# Tuning a minibinder against a JAB domain protein

The target is a JAB domain-containing protein from Janthinobacterium, or possibly one domain of it. Its site spans two helical stretches and a neighbouring strand and loop.

Target sequence: MWQMPSQKIYVLFQASVLETFDVYRQNSRTATEAGGVLLGHVRGEHLEVIQATPPLAGDVRHRMQYERNDPAHQTIADLMWRQSDGETRYLGEWHTHPEDRPSPSRVDMNGWTHRALARQDGRATLAVIVGRVGLYVSLVDGAGETALFLECQSS

Starting minibinder, 93 residues: NEEEKEKIIEELEEIKEELKELIKETKNPALVKFLLKILEIIKDLFKKGKLPLELAKLFVEAFKEELKKVKKTGNPFAGADFIFKVVKDLSEQ

The binder initially leans mostly on its helix 2, which runs from target Glu19 and Tyr24, past Pro54 and Ile76, to Leu79 and Gln83. Every structure and binding change here comes from computer prediction, with nothing measured. Each step makes one substitution in the binder and is compared with the best design so far.

1. Does p.Ile41Tyr gain or lose affinity against the starting design? It is predicted to lose. Ile41, on binder helix 2, rests against target Leu79, Met80 and Gln83, while the tyrosine variant has no reliable placement. This patch may prefer isoleucine's particular shape.

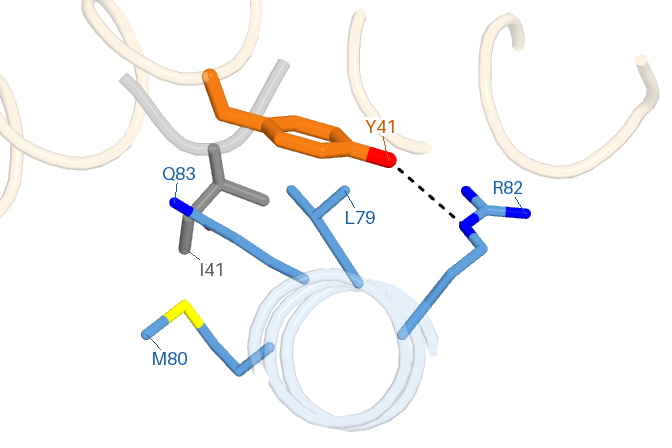
The p.Ile41Tyr substitution, old side chain gray and new orange, with target Leu79, Met80, Arg82 and Gln83 in blue. Only one of the repeated predictions is pictured each time, with dashes for its possible hydrogen bonds; some don't hold up in repeat predictions, and the text doesn't count them.

2. True or false: p.Phe34Trp leaves binding about the same? False; predicted binding is worse. Phe34, also on helix 2, lies against target Gln51, Pro54 and Ile76. With tryptophan the binding arrangement becomes uncertain, perhaps because the double ring fits poorly.

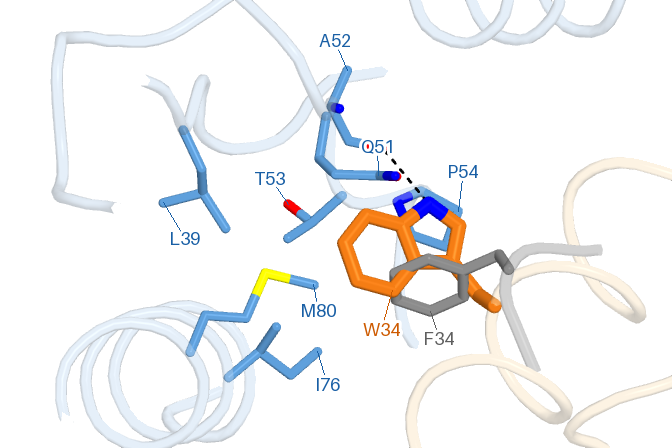
The p.Phe34Trp substitution beside target Gln51, Pro54 and Ile76.

3. Does p.Ser91Leu outperform the starting design? Yes, by a large predicted margin, and it is carried forward. Ser91, on binder helix 4, has no steady partner. Leucine reaches target Thr75, Asp78, Leu79 and Arg82, with a backbone hydrogen bond to Arg82. The newly buried surface probably outweighs losses elsewhere, including binder Lys50's salt bridge to target Asp85.

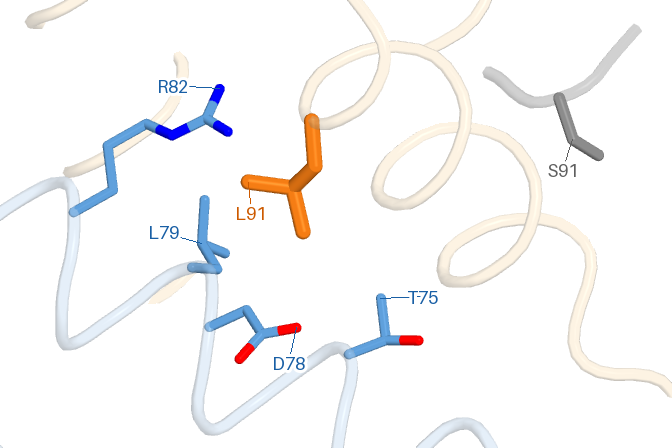
The p.Ser91Leu substitution near target Thr75, Asp78, Leu79 and Arg82, with the old binder overlaid on the new pose.

4. Does p.Leu31Tyr raise or lower affinity relative to this new best design? Predicted affinity falls steeply. Leu31, on helix 2, touches target Tyr24 and Pro54, and tyrosine keeps only Pro54. Binder Asn28 and Phe77 pick up Tyr24, but apparently cannot offset an awkward fit for the larger, more polar side chain.

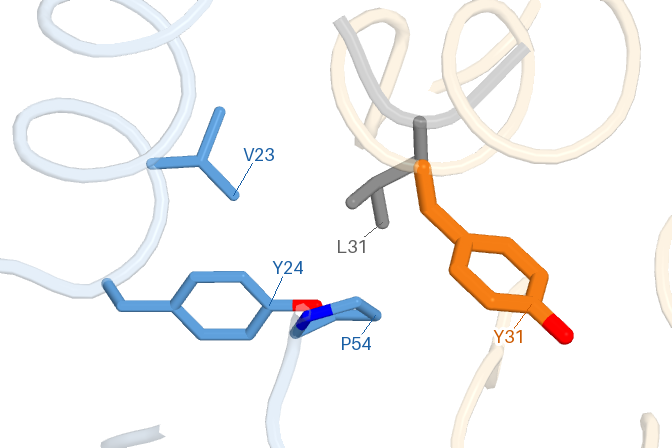
The p.Leu31Tyr substitution with target Val23, Tyr24 and Pro54.

5. Do p.Leu31Lys and the best design so far bind about equally? No; the variant is predicted to bind far worse. Leucine's contacts with target Tyr24 and Pro54 give way to an uncertain complex. Burying a charge against those rings is probably costly.

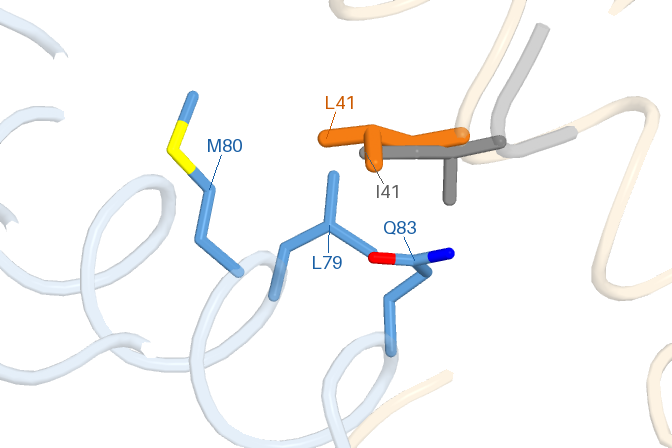
The p.Leu31Lys substitution near target Val23, Tyr24 and Pro54.

6. Is it fair to call p.Phe84Leu an improvement? No; it underperforms badly in the prediction. Binder Phe84, on helix 4, covers target Ala72 and Ile76, and the leucine variant finds no dependable docking. The ring's broad face may be needed here.

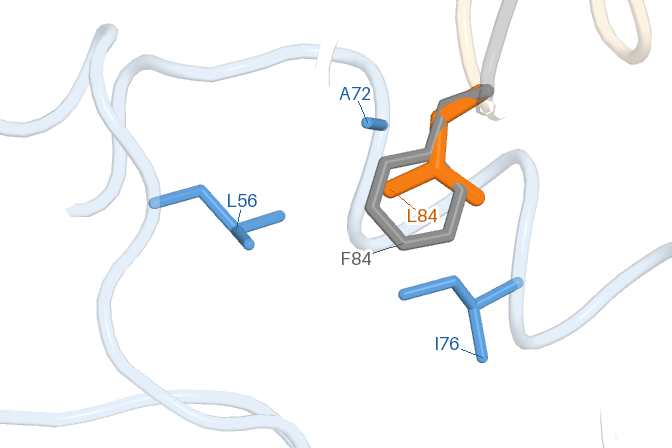
The p.Phe84Leu substitution beside target Leu56, Ala72 and Ile76.

7. Is affinity gained or lost with p.Ile41Leu? Much of the predicted affinity is lost. Isoleucine meets target Leu79 and Gln83, whereas leucine leaves the binder's position in doubt. The two are the same size, so where the side chain branches seems to matter.

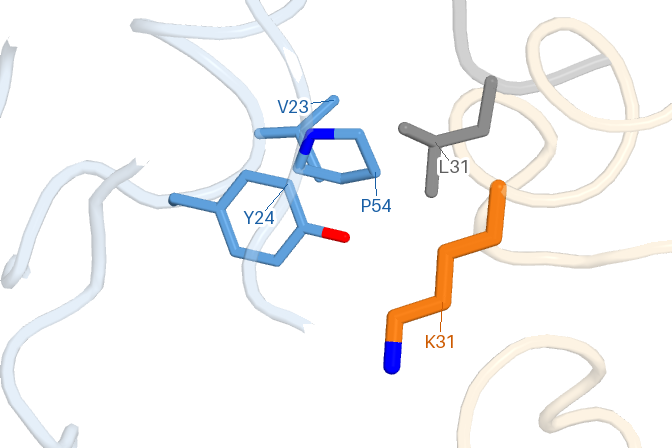
The p.Ile41Leu substitution with target Leu79, Met80 and Gln83.

8. True or false: p.Phe34Tyr makes little difference? False; modelled binding is far worse. Phenylalanine sits on target Gln51, Pro54 and Ile76, and one added hydroxyl leaves no convincing complex. That group may lack room or a hydrogen-bond partner.

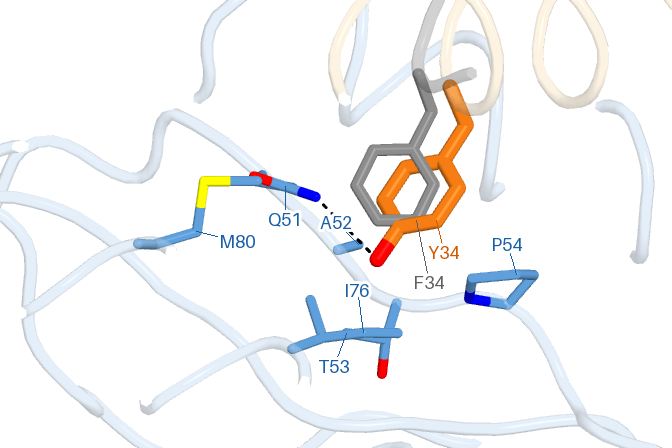
The p.Phe34Tyr substitution near target Gln51, Pro54 and Ile76.

9. Does p.Leu91Tyr beat the best design so far? No; it is predicted to fall far behind. Tyrosine still touches target Leu79 and Arg82 but gives up Thr75, Asp78 and the backbone hydrogen bond. A flat ring seems a poor replacement for leucine's compact fork.

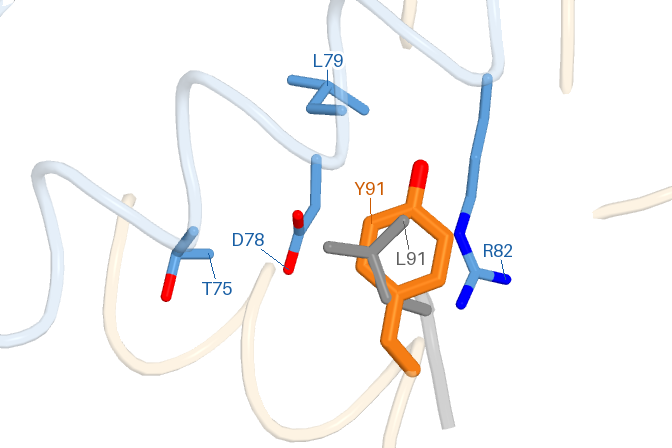
The p.Leu91Tyr substitution beside target Thr75, Asp78, Leu79 and Arg82.

10. Does p.Lys33Arg strengthen or weaken binding? It greatly weakens predicted binding. Either residue on helix 2 forms a salt bridge with target Glu19. Elsewhere, binder Leu31 loses target Tyr24, while binder Ile38 and Ile41 gain packing. These mixed shifts do not explain so large a drop.

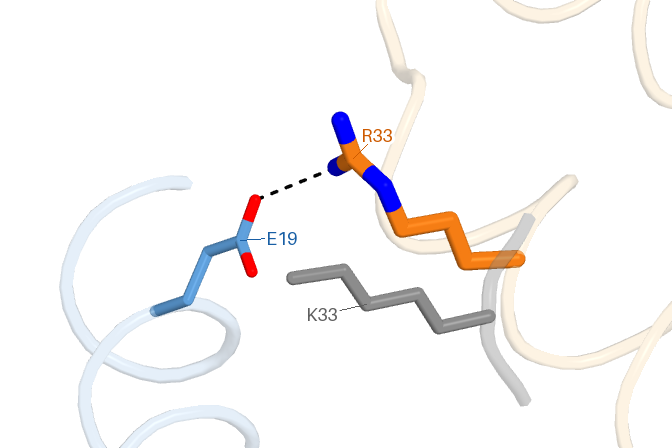
The p.Lys33Arg substitution with target Glu19.

11. Is p.Lys37Tyr about level with the best design so far? No; its computed binding is worse. Lys37, on helix 2, hydrogen-bonds to target Gln51, whereas tyrosine leans on target Gln51 and Met80. Binder Leu91 also loses target Thr75. The new contacts, including a backbone hydrogen bond from binder Leu90 to target Arg82, apparently do not compensate.

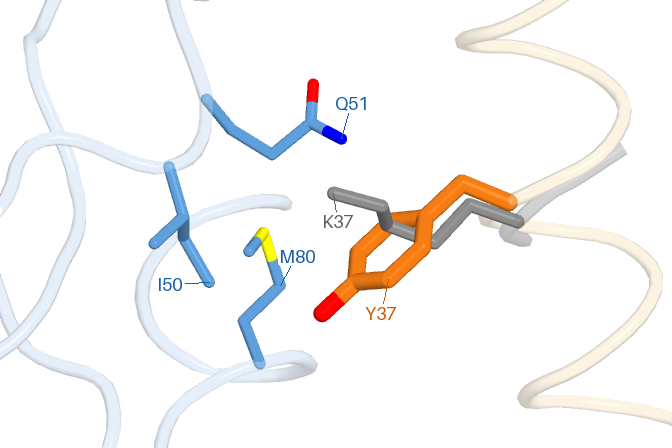
The p.Lys37Tyr substitution near target Ile50, Gln51 and Met80.

12. Does p.Ala30Glu come out ahead? No; it is predicted to do far worse. Ala30, on helix 2, sits against target Glu19, and the glutamate variant cannot be placed reliably. Repulsion between like charges, or simple crowding, could be responsible.

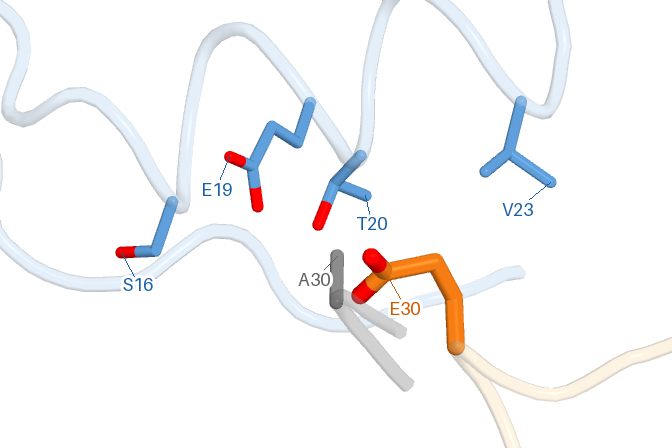
The p.Ala30Glu substitution beside target Ser16, Glu19, Thr20 and Val23.

13. Does p.Leu91Met gain or lose affinity? It is expected to lose a great deal. Methionine keeps target Asp78, Leu79 and Arg82 but, like tyrosine, misses Thr75 and the backbone hydrogen bond. Being nonpolar does not seem sufficient here.

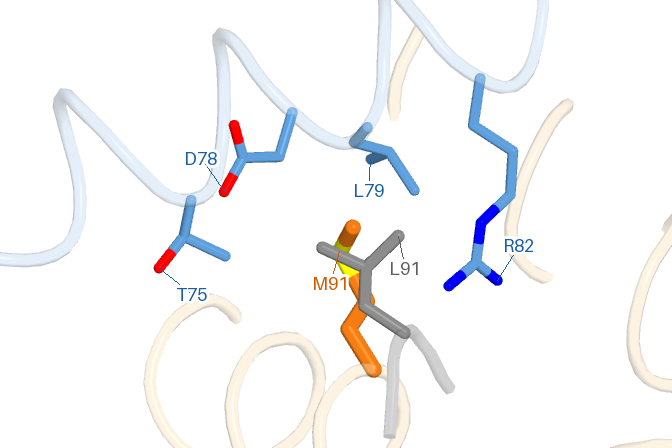
The p.Leu91Met substitution with target Thr75, Asp78, Leu79 and Arg82.

14. True or false: p.Phe34Leu leaves binding roughly unchanged? False; predicted binding improves, and this substitution is kept alongside p.Ser91Leu. Leucine holds target Pro54 and Ile76 but lets go of Gln51, which also loses its hydrogen bond from binder Lys37. Binder Ile38 gains target Leu79, and binder Ala30 moves from target Glu19 to Tyr24, replacing binder Leu31 there. The smaller side chain may let helix 2 settle more comfortably.

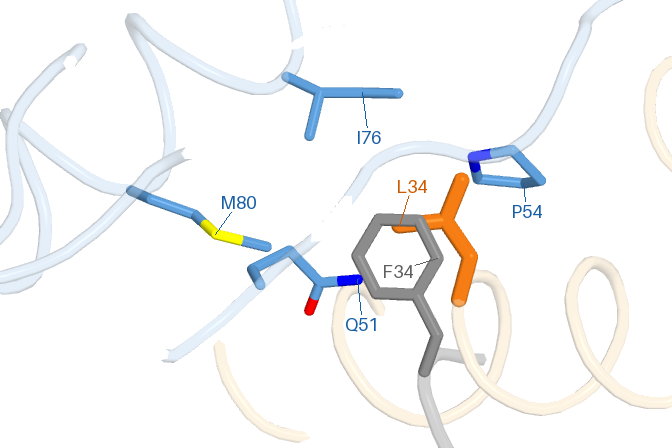
The p.Phe34Leu substitution near target Gln51, Pro54, Ile76 and Met80.

15. Does p.Phe46Val outperform this doubly substituted design? No; predicted binding is much weaker. Neither residue at this helix 2 position steadily touches the target, yet binder Ala30 trades target Tyr24 for Thr20, among other shifts. Direct contacts offer no explanation, though the ring may support the binder's own fold.

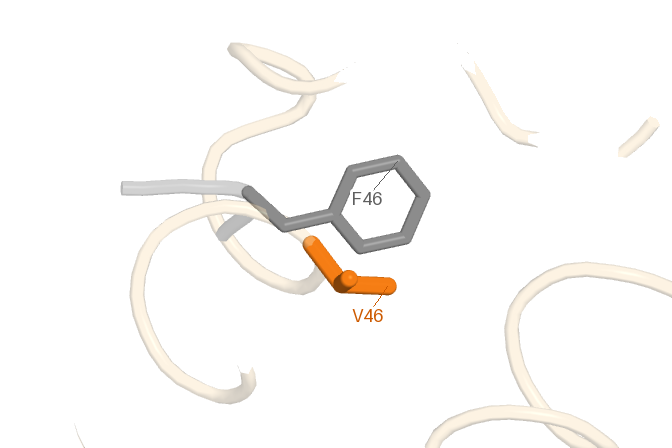
The p.Phe46Val substitution, with no target residue close enough to draw.

16. Does affinity rise or fall with p.Phe77Gln? It falls sharply in the prediction. Phe77, in a binder loop, only grazes target Leu56 and Ala57, and glutamine brushes those and Pro55. Binder Asp81 now lies near target Asp70, a repulsion that may outweigh new polar contacts from binder Asn28 and Lys50.

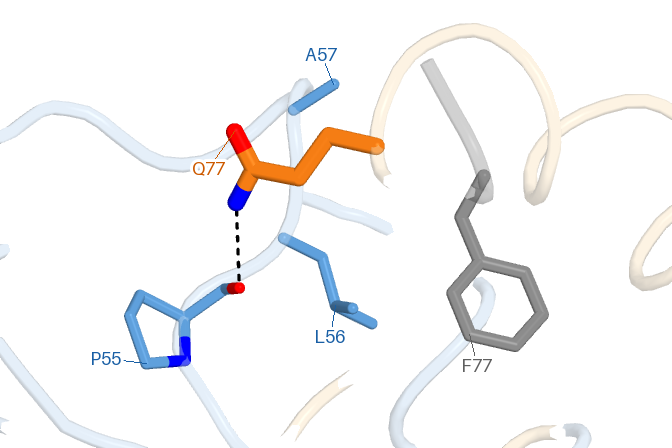
The p.Phe77Gln substitution beside target Pro55, Leu56 and Ala57.

17. Do p.Phe84Tyr and the best design so far bind about equally? No; modelled binding is far worse. Phenylalanine now covers target Ala72, Thr75 and Ile76, while tyrosine yields no trustworthy arrangement. Together with step 6, this suggests a preference for a ring without a polar tip.

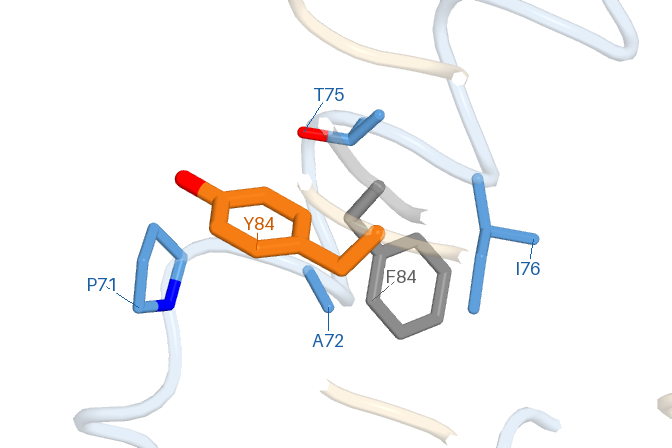
The p.Phe84Tyr substitution with target Pro71, Ala72, Thr75 and Ile76.

18. Is p.Ala80Met an improvement? No; it is predicted to underperform by a wide margin. Neither residue in this binder loop has a steady target partner. Binder Leu91 regains target Leu79, but binder Asp81 again approaches target Asp70, so the cost may be indirect.

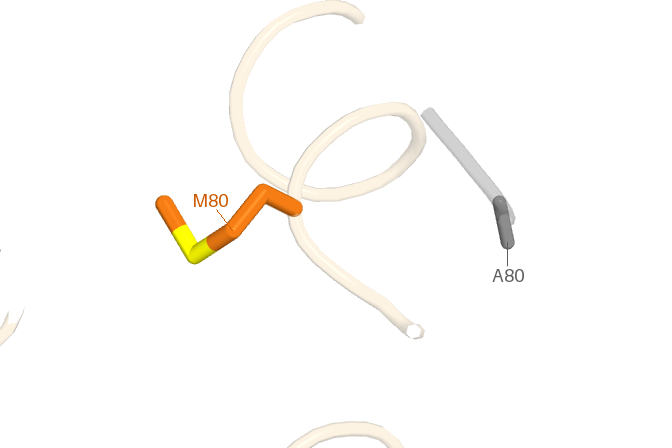
The p.Ala80Met substitution, with the old binder overlaid on the new pose and no target residue near enough to draw.

The best design overall is p.Phe34Leu/p.Ser91Leu, which has a confidently modelled interface and is predicted to bind far better than the start.

Final sequence: NEEEKEKIIEELEEIKEELKELIKETKNPALVKLLLKILEIIKDLFKKGKLPLELAKLFVEAFKEELKKVKKTGNPFAGADFIFKVVKDLLEQ

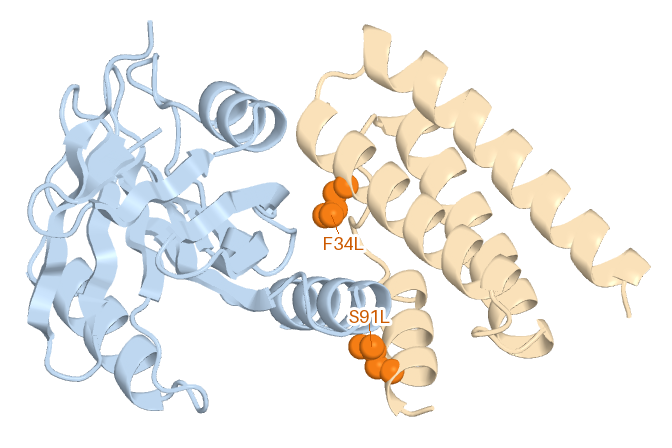
The final complex, with the target pale blue, the binder pale orange and the side chains of p.Phe34Leu/p.Ser91Leu as orange spheres.

For this target, the predictions favor closely fitted nonpolar side chains on two binder helices. On helix 2, small Ala30 meets target Tyr24, Leu31 meets target Pro54, and Leu34 spans target Pro54 and Ile76. Binder Ile38 and Ile41 share target Leu79, while binder Lys33 pairs with target Glu19 and binder Lys37 lies against target Met80. On helix 4, Phe84 and Val87 cover the target helix from Ala72 to Leu79. Binder Leu91 rests on target Asp78 and Arg82, and binder Leu90 adds a backbone hydrogen bond to that arginine.

The predictions disfavor tyrosine at every binder position tested, tryptophan at 34, glutamate at 30 and lysine at 31. They also favor keeping binder Phe46, Phe77 and Ala80, despite little direct contact, and possibly holding binder Asp81 away from target Asp70. Even conservative swaps at binder positions 33, 41 and 91 are costly, which suggests that shape matters here as well as chemical class.